A nanobody against a bacterial methyltransferase type 11 domain-containing protein

The starting design was a nanobody that lay against a bacterial methyltransferase type 11 domain-containing protein, using its framework face together with CDR2 and CDR3. All structures and binding effects here are model predictions, and experiments might show something different.

Target sequence: MENGKFFFDTYVKPLNQATVADIGAQNVNGSLKDVFPENATYIGVDFVQGKGVDIIIDDPYKLPFEDNSLDAIVSSSCFEHSEFFWLLFNEIMRVLKPTGLFYLNAPSNGLFHRYPVDCWRFYPDSGNALANWGNRSGYNTVMLESYTSYQSNGLWNDFVAVFLKDRAHLDQHPHRILNSFQNYSNGFIHGQDGILNEQEFPEDGMKLRIISETVAGRLRLK

Starting nanobody, numbered sequentially rather than by an antibody scheme: QWQLVESGGGLVQAGGSLRLSCTASGFTVSKHNMGWYRQTAGNEREWVAFIYSDGFINYADSVKGRFTISRDNAKNTVYLQMNSLKPEDTAVYYCAAELTKDGRASLYWGQGTPVTVSS

This is the structural model for those sequences.
């Protein structure tokens, strides 16, 4: 564990009495609630009743919160199941305070897993694309950082991104996960040039290398 | 040492126009995200318009179609043309530049220029 704990330690623990909503909160394989900091209030939101869910919603693109009301929103294993995730992104931006943060964790690869659909995988430029979408939709948001995170099984990767609703508040969030976390690829930090730990084939690099070397006759499996 | 100096504020009747200017020194405006925020008494600054370093321009919904942001690279200046002004546009207008210092990006502000729109 876990990118969620890195987010909470870096961005939420320094806040005083933060209110955080977890979108798609139903606990299937582990919960962001389990790593939630003690100094904040957690609100779980989902379509169905379940462990970790405090509010059940009917419309996935209408969150039950007022404009500018939340300090942070977190979402893990949710956006790949949202047919119109860019609409959900805008609803998230609506309910965040101008100082507010959105933590996105979604698969970069992995199994076809319907819940009830499975539509999207999030490649390294996805966070920048979402911030651009938000800004074309009337916000002045910034993606603070993003990266591809490796799971311990060696097969699956997660895409992680952190967004700030209004760039006027960049100096309220001086720390980055990527300043202290090293096991990632294709990292981006707003305000810094280039790609950290750049990988051309972040998902299947090892598999593609073995195939390429075998085809070229340079690999002698033994 | 960098600076941002706003000018062009004042009193105007509803339906009127004003042009705000923000002249930068110490950095090049075309290489940075820049724009305008405004603030009314008792409220936080709210975003108005931004011109990004790649040339993309964005407006808050409340001013879209009435306000135009632009820059003049030769004068190192960013402008906000405000047309069809309404009393609710009354605020102190701040120029903002996104600058990076020691690997950290932040918004830096001018002193502000007051705009009053009378009915």
């Amino acid at each position: 564990m876990e990118n969620g704990k890195f987010f909470f330690d870096t961005y939420v623990k320094p806040l005083n009495q933060a209110t955080v909503a977890d979108i798609g909160a139903q606990n299937v394989n582990g919960s962001l609630k389990d790593v939630f900091p003690e100094n904040a209030t957690y609100i779980g939101v989902d379509f169905v009743q379940g462990k970790g869910v405090d509010i059940i919603i009917d419309d996935p693109y209408k969150l039950p919160f007022e404009d500018n009301s939340l300090d942070a929103i977190v979402s893990s294993s949710c956006f790949e199941h949202s047919e119109f995730f860019w609409l959900l992104f805008n609803e998230i931006m609506r309910v965040l305070k101008p100082t507010g943060l959105f933590y996105l964790n979604a698969p970069s690869n992995g199994l076809f897993h319907r819940y009830p659909v499975d539509c999207w995988r999030f490649y390294p430029d996805s966070g920048n694309a979402l911030a651009n979408w938000g800004n074309r939709s009337g916000y002045n948001t910034v993606m603070l950082e993003s990266y591809t995170s490796y799971q311990s099984n060696g097969l699956w990767n997660d895409f992680v991104a952190v967004f700030l609703k209004d760039r006027a508040h960049l100096d309220q969030h001086p720390h980055r996960i990527l300043n202290s976390f090293q096991n990632y690829s294709n990292g981006f930090i707003h305000g810094q040039d280039g790609i950290l730990n750049e990988q051309e084939f972040p998902e299947d690099g090892m598999k593609l290398r073995i195939i390429s070397e075998t085809v070229a006759g340079r690999l002698r499996l033994k | 040492q960098w600076q941002l100096v706003e000018s062009g504020g004042g009193l105007v009747q509803a339906g009127g126009s004003l042009r705000l200017s923000c002249t930068a020194s110490g950095f090049t405006v075309s290489k940075h995200n820049m724009g305008w925020y405004r603030q009314t008494a008792g409220n936080e600054r709210e975003w108005v318009a931004f011109i990004y370093s790649d040339g993309f321009i964005n407006y808050a919904d409340s001013v879209k179609g009435r306000f135009t942001i632009s820059r003049d690279n030769a004068k190192n200046t960013v402008y906000l043309q405000m047309n069809s002004l309404k009393p609710e546009d009354t605020a102190v207008y701040y120029c903002a530049a996104e600058l990076t210092k020691d690997g950290r990006a932040s918004l830096y502000w001018g002193q502000g220029t007051p705009v009053t729109v009378s009915s």

In the framework, Tyr37 hydrogen-bonded to the target's Asn140, Asp166 and Ala168 backbone, Trp47 covered target Gly138 through Asn140, and Trp109 rested on target Ala168. From CDR2, Phe50, Tyr52, Phe56 and Asn58 lined the target stretch from Asn135 to Asn140. Target Arg167 lay among the binder's Phe50, Tyr52 and Leu107 and formed a salt bridge with Glu98 of CDR3. This design served as the current lead at the outset.

The first mutant, R104Y with A105K, was far inferior by the score. In CDR3, Arg104 had rested against target Pro174, while Ala105 grazed target Leu170, His190 and Gly191. The mutant could not be placed reliably, so its contacts were unknown. A long lysine may have been hard to fit where alanine sat, but either mutation could have been responsible.

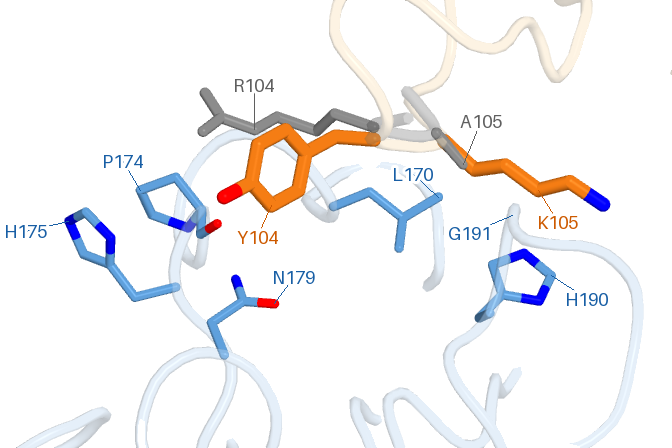
A105K and R104Y overlaid on the lead's pose near target Leu170, Pro174, His190 and Gly191, with old side chains gray, new ones orange and target residues blue. The close-ups each come from a single predicted structure, whose polar contacts are dashed; the description keeps to bonds found in a majority of the models.

Pairing D54F with T100Q also gave a mutant far inferior to the current lead. Asp54 in CDR2 had made no lasting contact, and Thr100 in CDR3 had only brushed target Gly191. No dependable pose emerged with the larger side chains, and such sparse original contacts did not explain the loss.

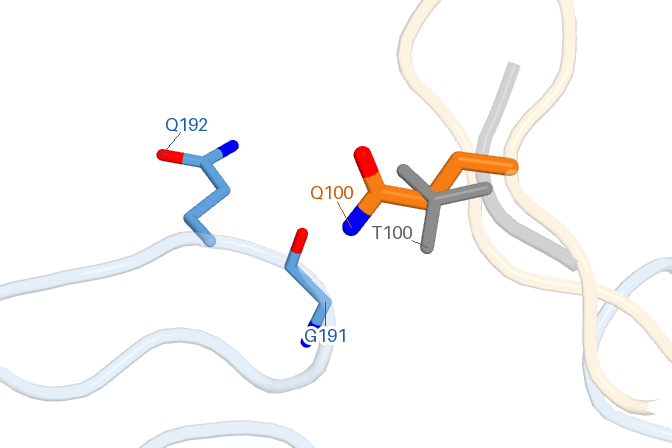
T100Q superimposed on the lead's pose beside target Gly191 and Gln192.

G103T and S106Y, both in CDR3, were together greatly inferior by the score. The backbone of binder Gly103 had hydrogen-bonded to target Gln192, and Ser106 had lightly touched target Leu170 and Asp171. Glycine allows backbone angles that threonine resists, so the loop may have changed shape, though the mutant's position was too uncertain to tell.

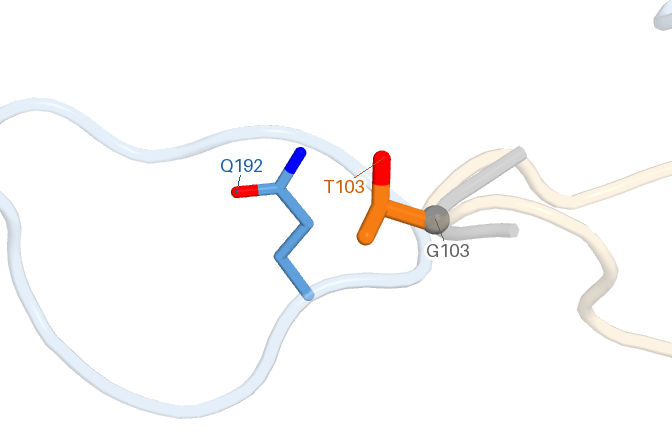
G103T with target Gln192.

Next came F56E with L107I, which proved far inferior. The binder's Phe56 had lain against target Asn135 and Arg136, and its Leu107 against target Arg167 and Ala168. A glutamate near an arginine might look attractive, but no credible pose supported a salt bridge. Losing the flat ring, or moving the leucine's branch closer to the backbone, could have spoiled the fit.

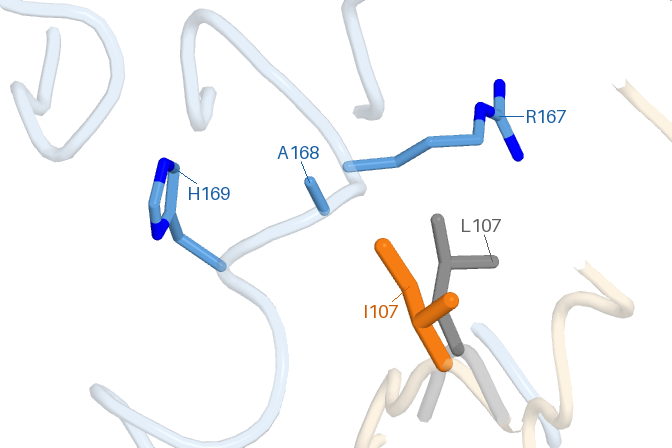
L107I laid onto the lead's pose by target Arg167, Ala168 and His169.

By the score, Y52L with A105E was far inferior to the current lead. Leucine removed the hydroxyl and ring of binder Tyr52, which had hydrogen-bonded to target Asn140 and leaned on Arg167. Glutamate added bulk and charge where binder Ala105 had just reached target Leu170, His190 and Gly191. The resulting complex was uncertain, and this pair alone could not show which mutation did the harm.

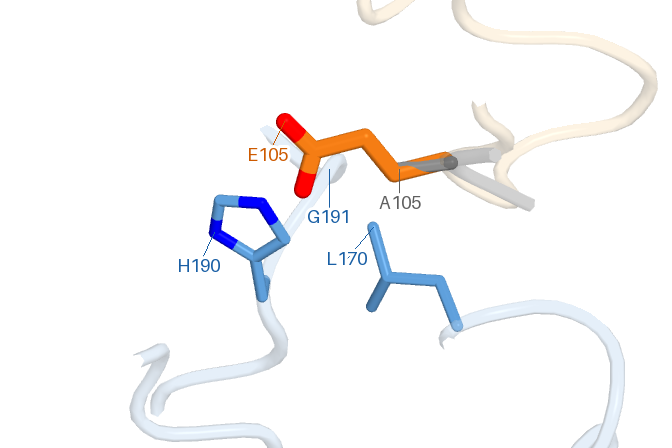
A105E set on the lead's pose near target Leu170, His190 and Gly191.

The mutant carrying N33Q and Y59H was inferior by a wide margin. Asn33 in CDR1 had skimmed target Arg167, and Tyr59 in CDR2 had skimmed target Gly138. Glutamine kept a neutral amide on a longer stem and histidine offered a smaller ring, yet no trustworthy placement resulted. Those faint contacts gave little explanation.

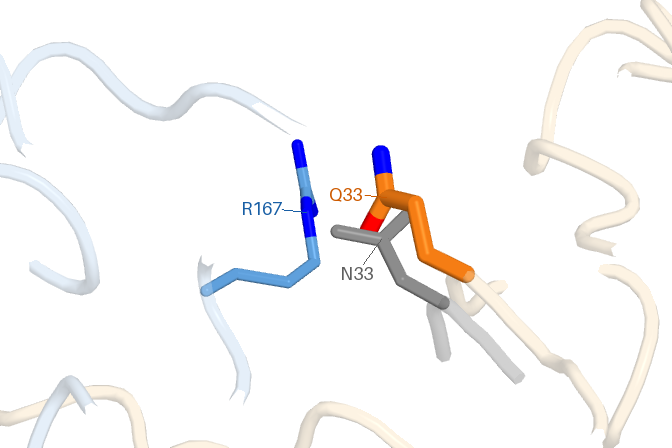
N33Q beside target Arg167.

Combining F50T and F56P in CDR2 left the design far inferior by the score. Phe50 had pressed against target Asn140 and Arg167, and Phe56 against target Asn135 and Arg136. The mutant had no well-defined pose, plausibly because both rings' packing surface was gone, although proline may also have distorted the backbone.

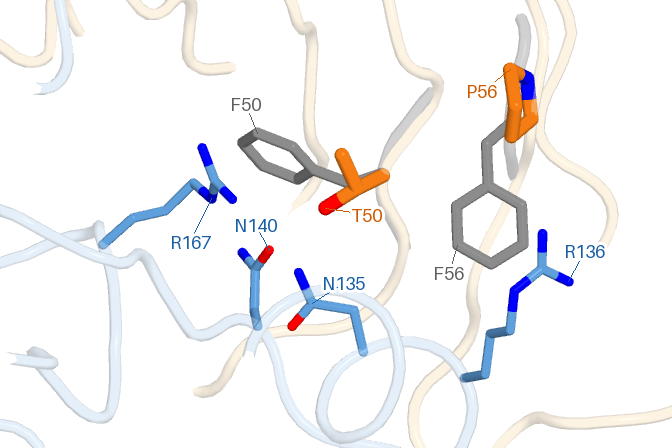
F50T and F56P overlaid on the lead's pose with target Asn135, Arg136, Asn140 and Arg167.

F56Y with S106D likewise came out far inferior. Tyrosine preserved the ring that had met target Asn135 and Arg136, adding only a hydroxyl. Aspartate introduced a negative charge where binder Ser106 had been close to target Asp171. Repulsion between the acids was a reasonable suspicion, but the mutant's contacts could not be established, and the hydroxyl was never tested alone.

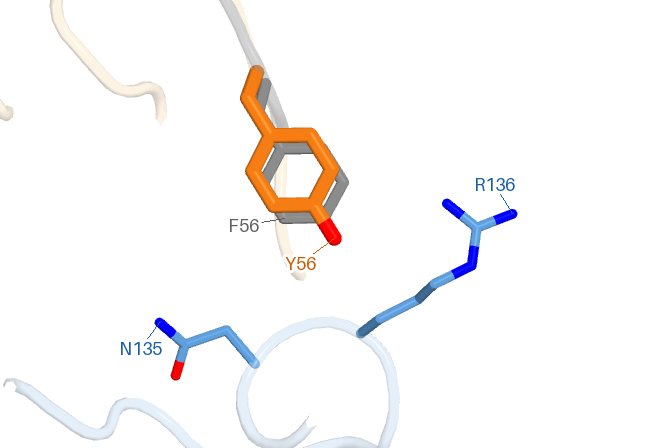
F56Y next to target Asn135 and Arg136.

With F50R and Y59Q, the nanobody was greatly inferior to the current lead. The binder's Phe50 had sat against target Asn140 and Arg167, whereas its Tyr59 scarcely reached target Gly138. No reliable arrangement was found afterward. As with threonine at position 50, losing the ring may have mattered, and here a positive charge beside target Arg167 could have added to the cost.

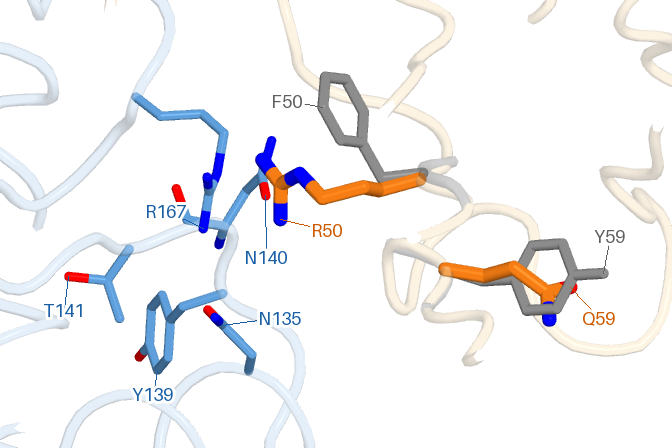
F50R and Y59Q placed on the lead's pose near target Asn135, Tyr139, Asn140 and Arg167.

Y52D together with L107Y was far inferior by the score. Both original binder residues had flanked target Arg167, with Tyr52 also bonding to target Asn140 and Leu107 touching target Ala168. Aspartate could in principle pair with the arginine, but the pose was too doubtful to show it. Since isoleucine had also been part of an inferior pair, position 107 may have preferred leucine's shape.

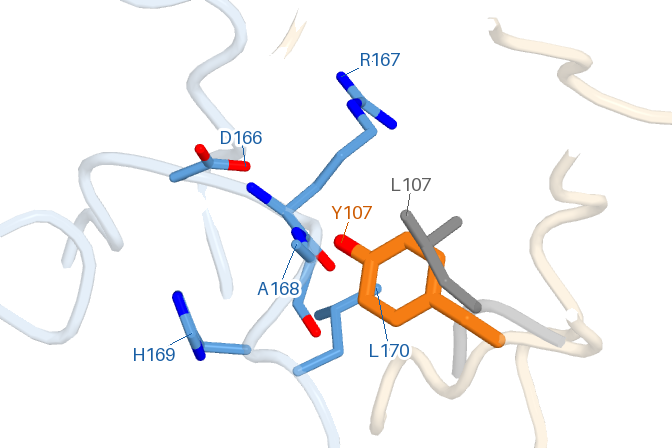
L107Y superimposed on the lead's pose along target Asp166 through Leu170.

The CDR3 mutations T100Y and R104K produced a much inferior design. Binder Thr100 had made glancing contact with target Gly191, and Arg104 had leaned on target Pro174. Lysine kept the positive charge, yet the mutant found no convincing position. Tyrosine's bulk or the loss of arginine's broad guanidinium group might have been the cause.

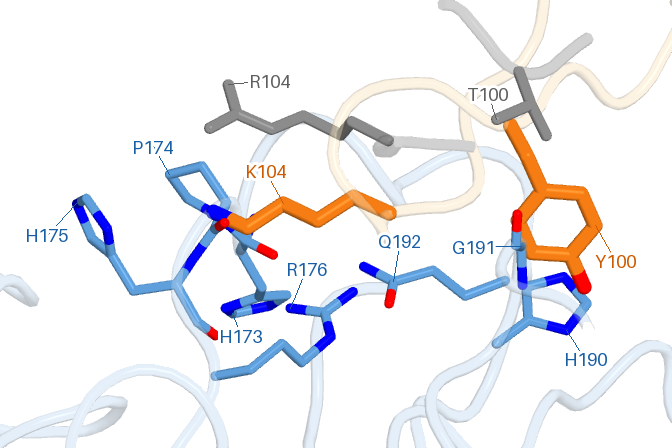
R104K and T100Y laid onto the lead's pose near target Pro174, His175, His190 and Gly191.

N58I with S106M was again far inferior by the score. Asn58 in CDR2 had hydrogen-bonded to the backbone of target Asn135 and Tyr139, which an isoleucine side chain cannot do. Methionine enlarged a binder position lying just within reach of target Leu170 and Asp171. The new interface was unresolved, but leaving those backbone groups without a partner was a plausible penalty.

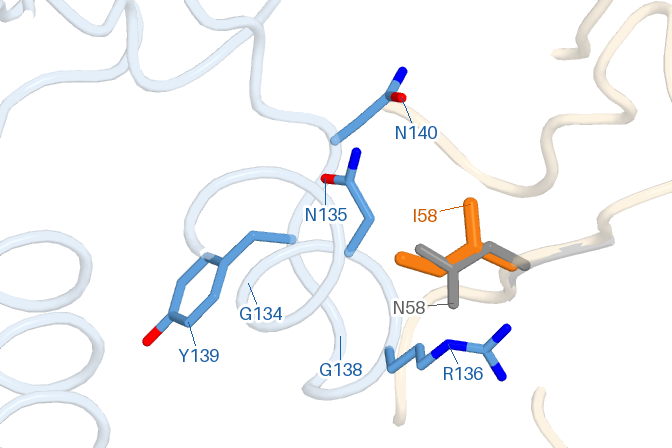
N58I set on the lead's pose by target Asn135, Arg136, Gly138 and Tyr139.

The mutant combining H32R and I57A was superior by the score and became the current lead. Neither position 32 in CDR1 nor position 57 in CDR2 held a persistent target contact before or after. Elsewhere, binder Asp54 gained a salt bridge to target Arg136, while binder Tyr37 lost its hydrogen bond to the backbone of target Ala168. The benefit was presumably indirect, perhaps through how the loops settled, and could not be assigned to either mutation alone.

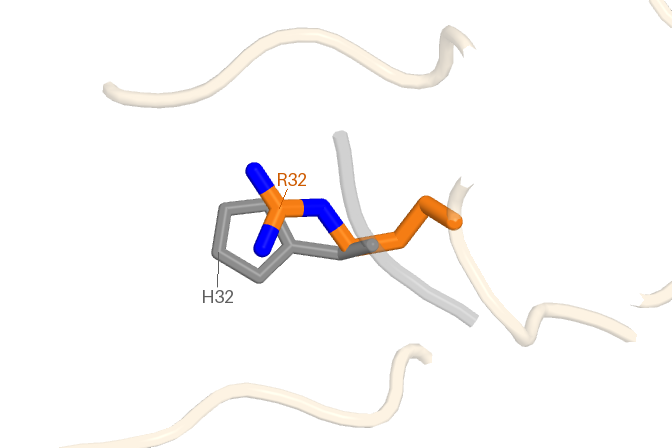
H32R, with no target residue near enough to be drawn.

Adding N33D and Y52L to that lead gave a mutant far superior by the score, and both were kept. Where binder Asn33 had only grazed target Arg167, Asp33 lay against it and formed a salt bridge. Binder Leu52 retained the tyrosine's contact with target Asn135 but gave up its contact with Arg167 and its hydrogen bond to Asn140. Aspartate supplied a complementary charge at almost the same size as asparagine, making it the likelier source of the gain, though it was not isolated. Y52L had been in a far inferior mutant alongside A105E, so a poor pair did not rule out each of its members.

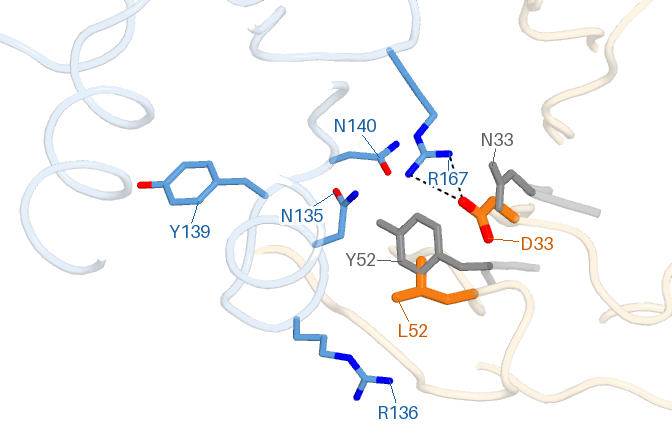
Y52L and N33D with target Asn135, Arg136, Tyr139, Asn140 and Arg167.

The best design overall carried H32R, N33D, Y52L and I57A. It was far superior to the start by the score, with a confidently predicted interface. Its CDR3 contacts also differed despite an unchanged loop sequence: Arg104 formed a salt bridge and Ser106 a hydrogen bond with target Asp171, and Thr100 settled against target Gly191.

Final sequence: QWQLVESGGGLVQAGGSLRLSCTASGFTVSKRDMGWYRQTAGNEREWVAFILSDGFANYADSVKGRFTISRDNAKNTVYLQMNSLKPEDTAVYYCAAELTKDGRASLYWGQGTPVTVSS

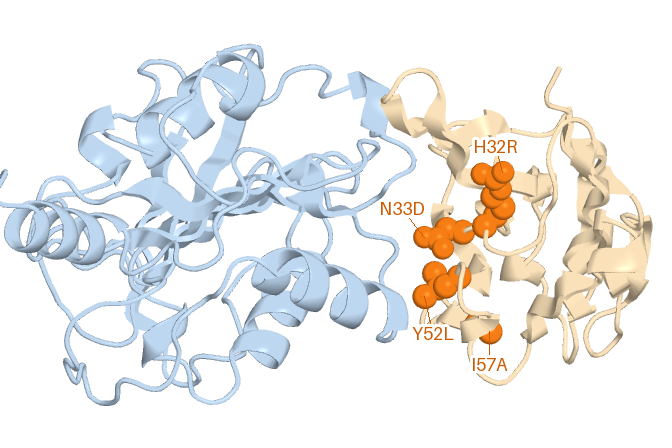
The whole final complex, with the target pale blue, the binder pale orange and the side chains that differ from the start as orange spheres.

Against this target, the predictions favored surrounding its Arg167 with acidic binder side chains at 33 and 98 and nonpolar ones, Phe50 and Leu107. They also favored a design pairing binder Asp54 with target Arg136 and binder Arg104 with target Asp171. On the binder, a ring at 56 and a backbone-bonding amide at 58 held the CDR2 side, leucine sufficed at 52 alongside Asp33, and Arg32 with Ala57 apparently helped indirectly. The framework aromatics Tyr37, Trp47 and Trp109 carried much of the modelled interface, though they were never varied. With the caution that every mutation came in a pair, the predictions argued against removing the binder's rings at 50 and 56, making 58 nonpolar, enlarging the small CDR3 residues at 100, 103, 105 and 106, or putting like charges beside target Arg167 and Asp171.